# Tuning a minibinder against ADP-ribose pyrophosphatase

The target is an ADP-ribose pyrophosphatase from Aurantimonadaceae. Its binding site comprises a highly charged helix bearing a phenylalanine, an acidic loop, and loops rich in alanine and proline.

Target sequence: MMQLHFDETKVLVYARRGEMLLVFDEPDCPQVLTQVPGGTVEPGETPREAAFREFAEETGFAIAPPLHELGVQQHRYEHDGRLIRHERHCYAFDAPDELPAEWHHVEGQPSQGEPVLFRLFWIPLAEARLRLGYAMSEMLSAPFFHPR

Starting binder, 74 residues: MSSLDVEFDPGESLKMRYKMPAVFYVMWEELGDPEEAKELFLRVYERYKEEGAETFEEFRAIAREALEEELARR

The predicted pose of the binder on its target:
């Protein structure tokens, strides 16, 4: 039986500060699992450009270079009889201490729907390995998080 | 930490104000120096305005050309 496919290129950004990782949830939508910042690569952008853009849009803060490549993750799931496949270009950086311990940020001009309220906060990397939704914890195995 | 502190024209869309700085951060990575990247970005933004360009693709093309010229000088 043939399944319908939907493919999309995404970026994810893992901001580390010491042993902590920046994550967000949506206070107005508790069904949405805890995530790292990210989003869809738009036409004409490289994935790296999209990572810088999406982080700023979702957190209100800029990524401090260098932006490290963690790898590419294929994430697949079924929805309404469709096989959805995301190609995720995953990046990380060491975040500066200036970022707050917790803050709220509203998408200024969402491309669709109403503005979304994000709550940004830090959790220990050990907790993130168990708590991140949407298979986002898999990239925490990358060498960036486990220096030899 | 250096950051991009540029005054965008009031008519620039919010989407462009997120997309254009992403190019600055890529320039920073390519040049290895944030102050050189800022100087280049400001020249690119001025050229973009002088040419009457309106799209991110136009901005990126101007930026790509300027970055290539800068790297060739090194």
């Amino acid at each position: 039986m043939m399944q319908l496919h939907f493919d999309e290129t995404k970026v994810l950004v893992y901001a580390r500060r010491g042993e902590m990782l920046l994550v967000f949830d949506e206070p107005d939508c508790p069904q949405v699992l805890t995530q790292v910042p990210g989003g869809t690569v738009e036409p004409g952008e490289t994935p790296r450009e999209a990572a810088f853009r999406e982080f700023a849009e979702e957190t209100g803060f800029a990524i401090a270079p260098p932006l490290h490549e963690l790898g590419v993750q294929q994430h697949r799931y079924e929805h309404d009889g469709r096989l959805i496949r995301h190609e995720r270009h995953c990046y990380a950086f060491d975040a500066p201490d200036e970022l707050p311990a917790e803050w709220h940020h509203v998408e200024g001009q969402p491309s669709q729907g109403e503005p979304v309220l994000f709550r940004l906060f830090w959790i220990p990397l050990a907790e993130a390995r168990l708590r991140l939704g949407y298979a986002m914890s898999e990239m925490l195995s990358a060498p960036f998080f486990h220096p030899r | 930490m250096s950051s991009l502190d540029v005054e965008f024209d009031p008519g620039e869309s919010l989407k462009m104000r997120y997309k254009m700085p992403a190019v600055f951060y890529v320039m920073w990575e390519e040049l290895g120096d944030p102050e050189e990247a800022k100087e280049l970005f400001l020249r690119v933004y001025e050229r973009y305005k002088e040419e009457g360009a309106e799209t991110f693709e136009e901005f990126r093309a101007i930026a790509r050309e300027a970055l290539e010229e800068e790297l060739a000088r090194r």

The binder's first helix lies across target Arg48, Glu49, Phe52 and Arg53, while its third helix reaches target Glu45 and Glu49. Every structure and outcome here comes from computation, not measurement. Each design changes the binder and is compared with the working design, the best so far.

## 1. A22G+R60Y

Binder Ala22 and Arg60 both touch target Glu49, the arginine through a salt bridge. The pair of changes is predicted to be strongly deleterious. No reliable complex emerges; glycine may loosen the first helix, but the two effects cannot be separated.

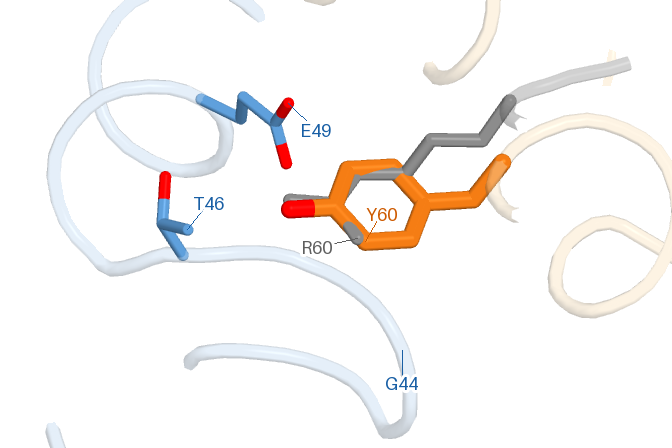
R60Y near target Gly44, Thr46 and Glu49, with the old side chain gray, the new orange and target residues blue. Here and below, any dashes link polar atoms that lie close in one sampled model; only those that persist from model to model count as bonds in the text.

## 2. S2A+Y18L+Y25L

Binder Ser2 has no steady partner, Tyr18 rests on target Arg53, Ala56 and Glu57, and binder Tyr25 covers target Phe52, Ala62 and Pro65. This design is far inferior by the score. Its placement becomes uncertain, leaving no contacts to explain why.

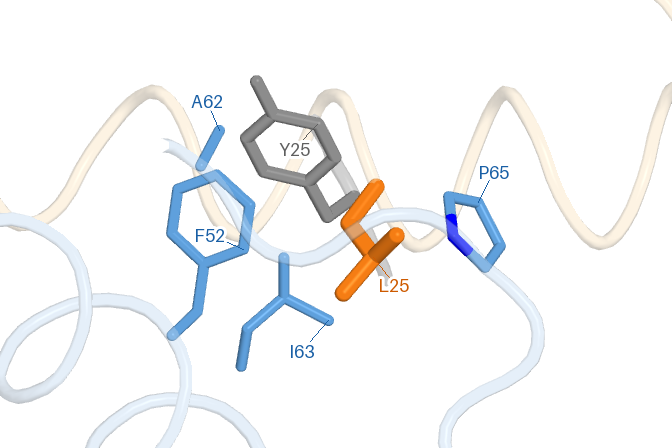
Y25L beside target Phe52, Ala62 and Pro65.

## 3. M27K

Met27, in the binder's first helix, makes no lasting target contact. Lysine here is computed to be highly unfavorable. The binder has no dependable pose, perhaps because a charge disturbs its own packing.

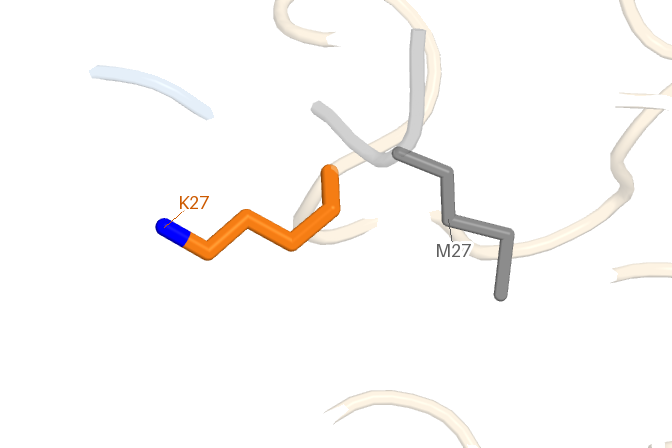
M27K overlaid on the earlier pose, with no target residue nearby.

## 4. V26K+F56Y+R60G

Binder Val26 sits against target Arg48 and Phe52, while binder Phe56 and Arg60 meet target Glu45 and Glu49, respectively. The changes are predicted to be severely deleterious, so the starting design stays. No clear binding mode remains. Lysine near target Arg48, or glycine within a helix, could be responsible.

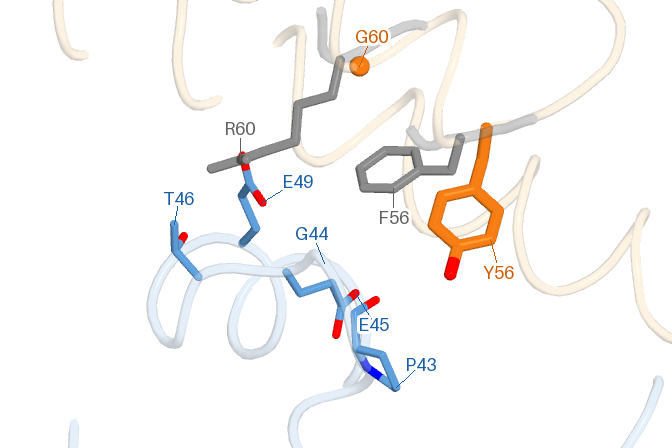
F56Y+R60G overlaid on the earlier pose, near target Gly44, Glu45 and Glu49.

## 5. Y18L+Y25L+R60S+R73E

Binder Tyr18 and Tyr25 cover the target's Arg53 and Phe52 patches, binder Arg60 pairs with target Glu49, and binder Arg73 has no steady contact. The combination is predicted to be beneficial and becomes the working design.

Binder Leu25 retains target Phe52 and Pro65, binder Leu18 and Ser60 only graze the surface, and binder Glu29 gains target Pro66. Both leucines also appear in design 2, so their effect may depend on the accompanying changes.

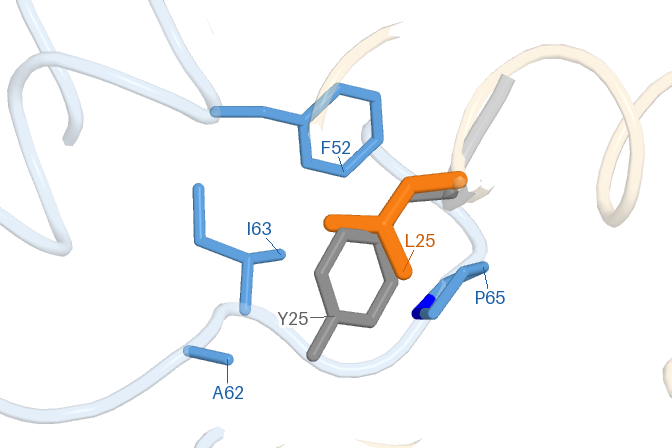
Y25L with target Phe52, Ile63 and Pro65.

## 6. M1L+S2A

The binder's first residues, Met1 and Ser2, now just brush target Ala62. Changing both is computed to be highly favorable, and the pair is carried forward.

Binder Leu1 nestles among target Phe61, Pro96, Glu98 and Leu99. Binder Ala2 lies against target Ala62 and Ala64, forming a backbone-to-backbone hydrogen bond with the former. Together they seem to turn a loose end into an anchor.

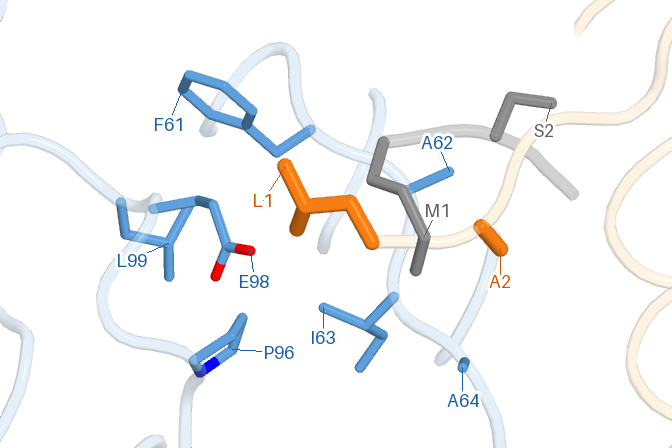
M1L+S2A among target Phe61, Ala62, Pro96 and Leu99.

## 7. A2L+A22D

Binder Ala2 holds that backbone bond, and Ala22 touches target Glu49 and Arg53. By the score, this design is far inferior. It cannot be placed reliably: leucine may crowd the anchor, and aspartate may repel target Glu49.

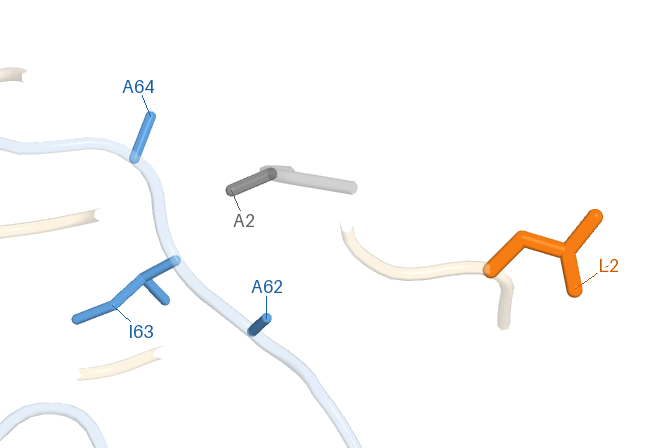
A2L overlaid on the earlier pose, beside target Ala62, Ile63 and Ala64.

## 8. D9S+E46R+A53L

Binder Asp9 and Ala53 lie in loops and Glu46 in the second helix, all without steady target contact. The result is superior by the score and becomes the working design. The new residues also stay off the target, though binder Lys15 gains a salt bridge to target Glu57 while approaching the like-charged Arg53. The benefit is presumably indirect.

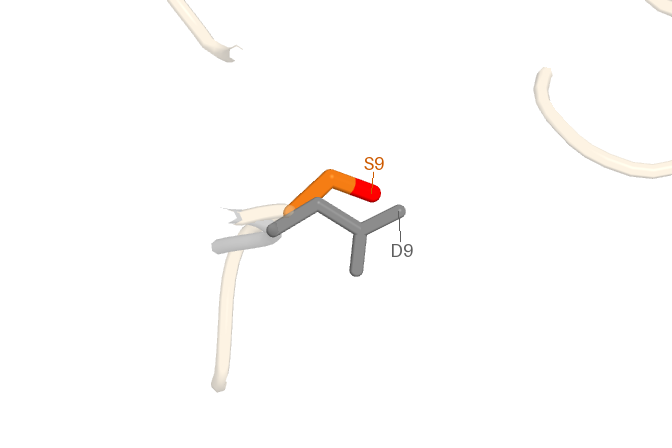
D9S, with no target residue close enough to draw.

## 9. P21T

Pro21 sits within the binder's first helix, without a regular target partner. Threonine is predicted to be beneficial and is kept. It makes no steady contact either. Since proline lacks the amide hydrogen used in helical hydrogen bonds, replacing it may steady the helix.

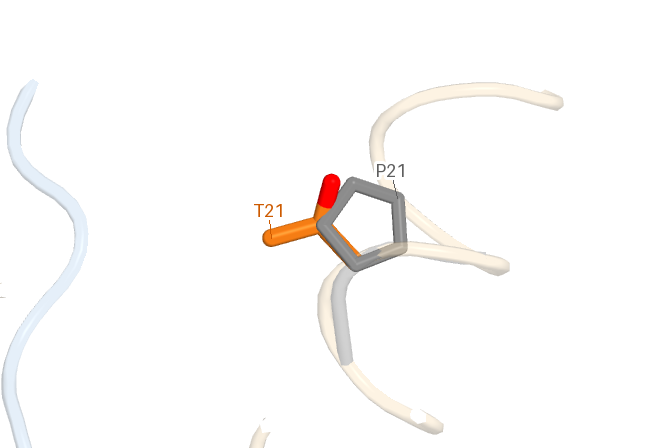
P21T, with no target residue in range.

## 10. K19D

Binder Lys19 forms a salt bridge with target Glu42 and leans on target Glu45 and Arg53. Reversing its charge is computed to be very unfavorable. No convincing complex forms, plausibly because aspartate repels the two glutamates.

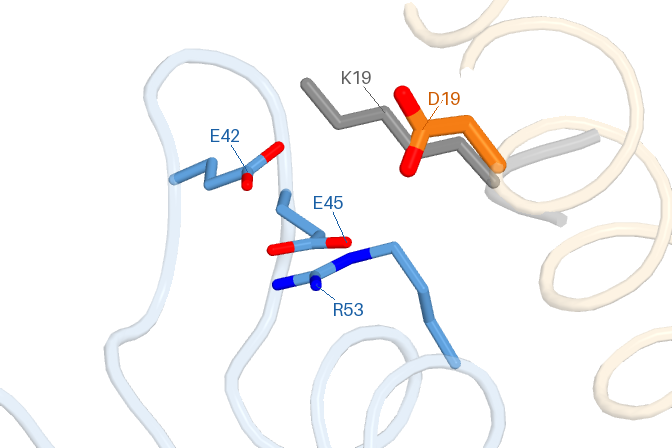
K19D near target Glu42, Glu45 and Arg53.

## 11. W28Y

Binder Trp28 lies over target Ala64 and Pro65. Tyrosine is inferior by the score. It keeps only target Pro65, and binder Leu1 loses much of its packing, suggesting that the larger ring supports the terminal anchor.

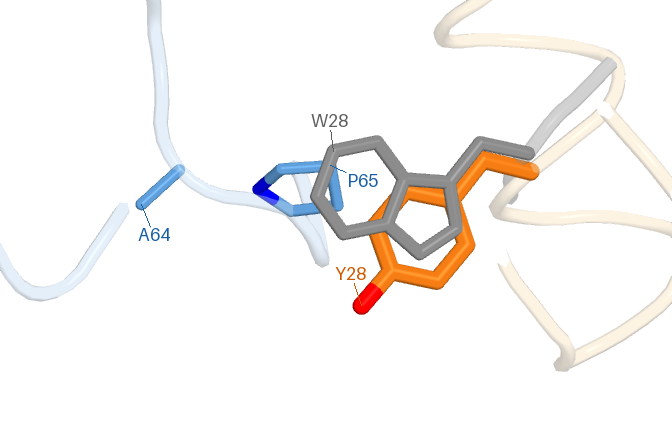
W28Y against target Ala64 and Pro65.

## 12. L18Y+V26K+S60R

Binder Leu18 touches target Glu57, binder Val26 meets target Arg48, Glu49 and Phe52, and binder Ser60 hydrogen-bonds to the target's Gly44 backbone. The set is predicted to be strongly deleterious, with no trustworthy pose. Two changes restore starting residues, so suspicion falls on V26K, shared with design 4 but not tested alone.

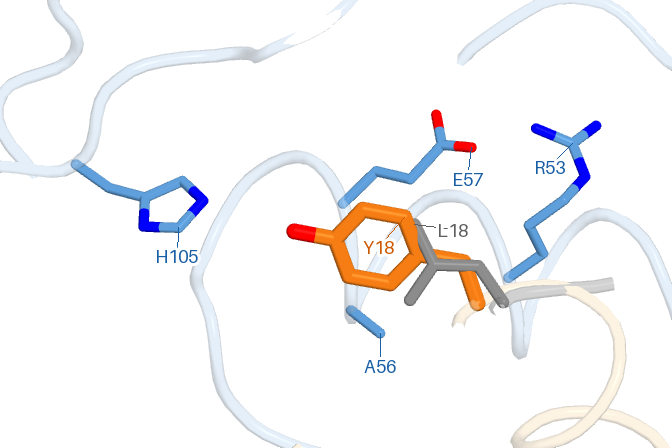
L18Y near target Arg53, Ala56 and Glu57.

## 13. L1Q+K19R+L25R+R64L

Binder Leu1 and Leu25 contact target Phe61 and Phe52, respectively, while binder Lys19 and Arg64 pair with target Glu42 and Glu49. This design is far inferior by the score. Its docking is unresolved. Polar replacements for both leucines could spoil nonpolar packing, and R64L removes a bridging charge.

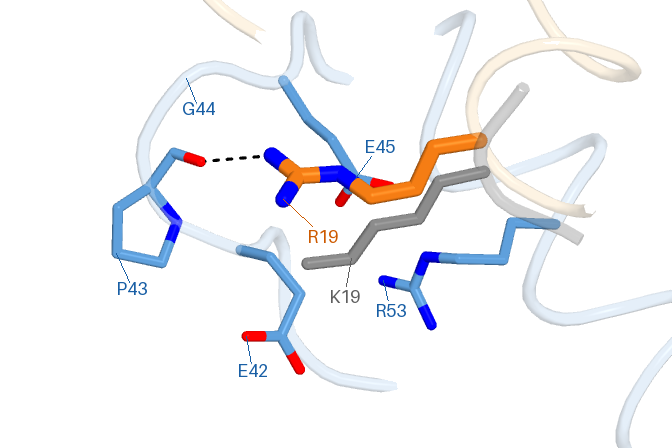
K19R beside target Glu42, Glu45 and Arg53.

## 14. K19Q+E29W

Binder Lys19 bridges to target Glu42. Binder Glu29 bridges to target Arg48 and hydrogen-bonds to the target's Leu67 backbone. The pair is predicted to be neutral, and the working design stands.

Binder Gln19 hydrogen-bonds to target Glu45, binder Trp29 spreads across a target patch including Phe52, Pro65 and Tyr91, and binder Glu30 takes over the bridge to target Arg48. These gains may offset the losses.

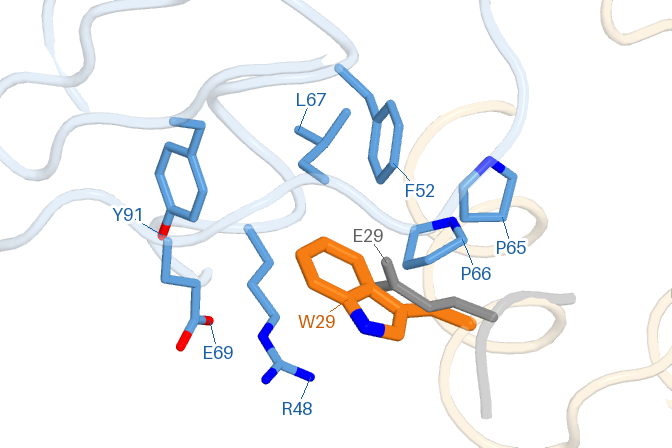
E29W among target Arg48, Phe52, Pro65 and Tyr91.

## 15. K19S+V23E+R64D

Binder Lys19 pairs with target Glu42, while binder Val23 and Arg64 both meet target Glu49. Together the changes are computed to be highly unfavorable. The binder finds no definite position, probably because new negative charges face an acidic surface.

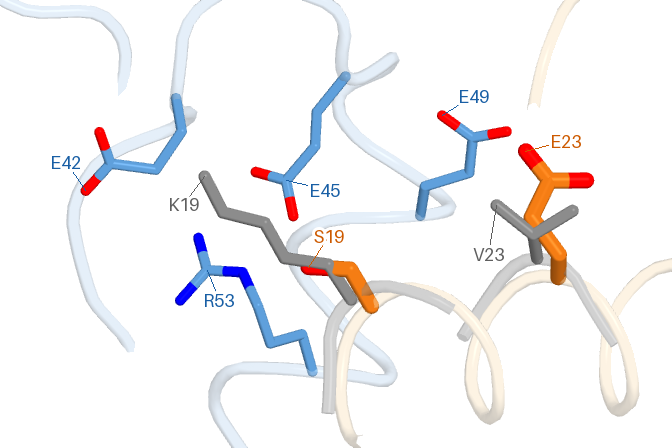
K19S+V23E near target Glu42, Glu45 and Glu49.

## 16. L1M

Binder Leu1 occupies the patch formed by target Phe61, Pro96, Glu98 and Leu99. Restoring methionine is predicted to be deleterious. It touches target Phe61, Ala62 and Pro96 but misses Glu98 and Leu99. Branched leucine appears to fit better, which supports a role for it in design 6.

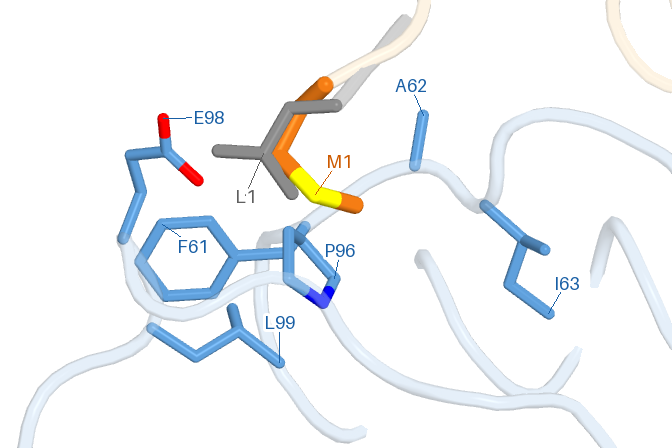
L1M among target Phe61, Pro96, Glu98 and Leu99.

## 17. K19Y+A22D+E29D

Binder Lys19, Ala22 and Glu29 engage target Glu42, Glu49 and Arg48, respectively. The result is far inferior by the score and lacks a credible pose. As in design 7, A22D may repel target Glu49, while the binder's shorter Asp29 might fall short of its partners.

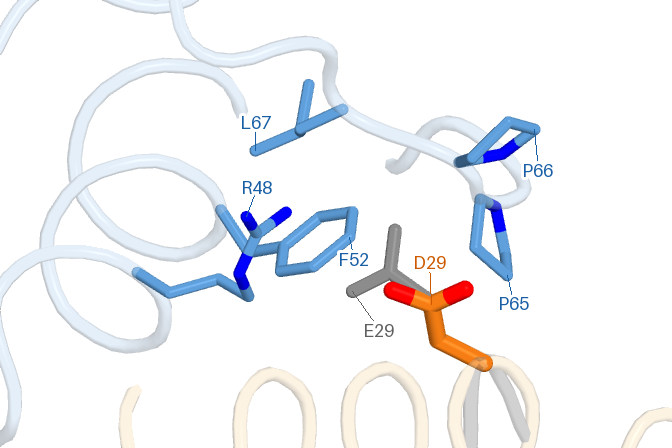
E29D overlaid on the earlier pose, near target Arg48, Pro65 and Leu67.

## 18. V26I+E57K

Binder Val26 rests on target Arg48, Glu49 and Phe52, and binder Glu57 on target Pro43. The changes are computed to be strongly unfavorable. Binder Ile26 keeps the same partners and Lys57 shifts to target Gly44, but binder Ala2 loses its backbone bond. Either change could nudge the binder enough to strain the anchor.

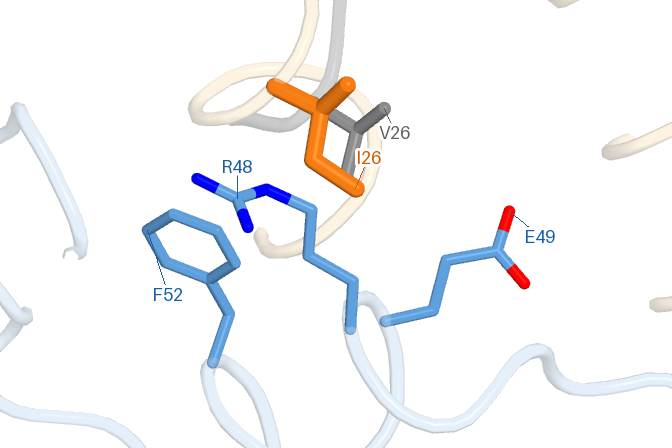
V26I against target Arg48, Glu49 and Phe52.

## 19. F24Y+M27K+R64E

Binder Phe24 and Met27 lack steady target contacts, whereas Arg64 bonds to the target's Gly44 backbone and Glu49 side chain. This set is predicted to be severely deleterious. Binder Glu64 loses both partners, and binder Ala2 loses its backbone bond. Charge repulsion may contribute, although M27K alone is highly unfavorable in design 3.

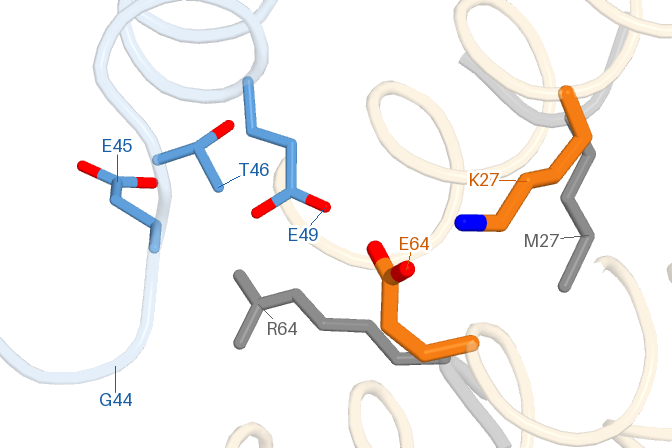
R64E+M27K, shown with target Gly44, Glu45 and Glu49.

## The final design and what the target wants

Design 9 is the best overall, far superior to the start by the score. It carries M1L+S2A+D9S+Y18L+P21T+Y25L+E46R+A53L+R60S+R73E.

Final sequence: LASLDVEFSPGESLKMRLKMTAVFLVMWEELGDPEEAKELFLRVYRRYKEEGLETFEEFSAIAREALEEELAER

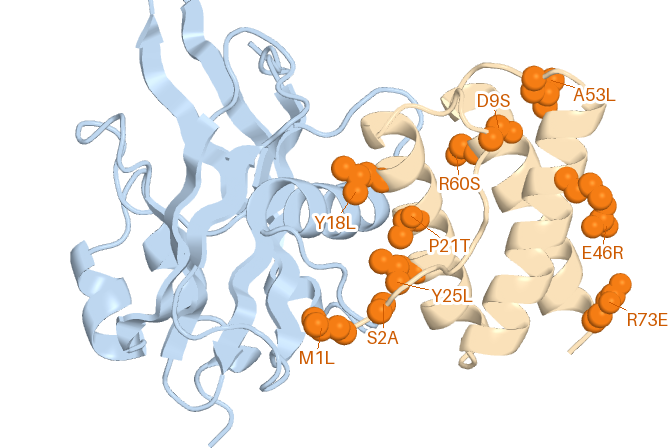
The final complex, with the target pale blue, the binder pale orange and changed side chains as orange spheres.

The predictions favor a terminal anchor, with binder Leu1 against target Phe61 and Leu99, and a small binder residue at position 2 pairing its backbone with target Ala62. Along the binder's first helix, they favor compact nonpolar residues at 22, 23 and 26, leucine at 25 against target Phe52, and tryptophan at 28 over target Ala64 and Pro65.

Around this center, the modelled interface uses complementary charges: binder Lys15, Lys19 and Arg64 face target glutamates, and binder Glu29 faces target Arg48. Glutamine at 19 with tryptophan at 29 is a comparable alternative. Off the interface, the binder fares better with threonine than proline at 21, and with methionine than lysine at 27.

The predictions argue against aspartate at binder position 19. They also disfavor acids at 22, 23 and 64 and larger residues at 2 and 26, though that evidence comes only from combined changes.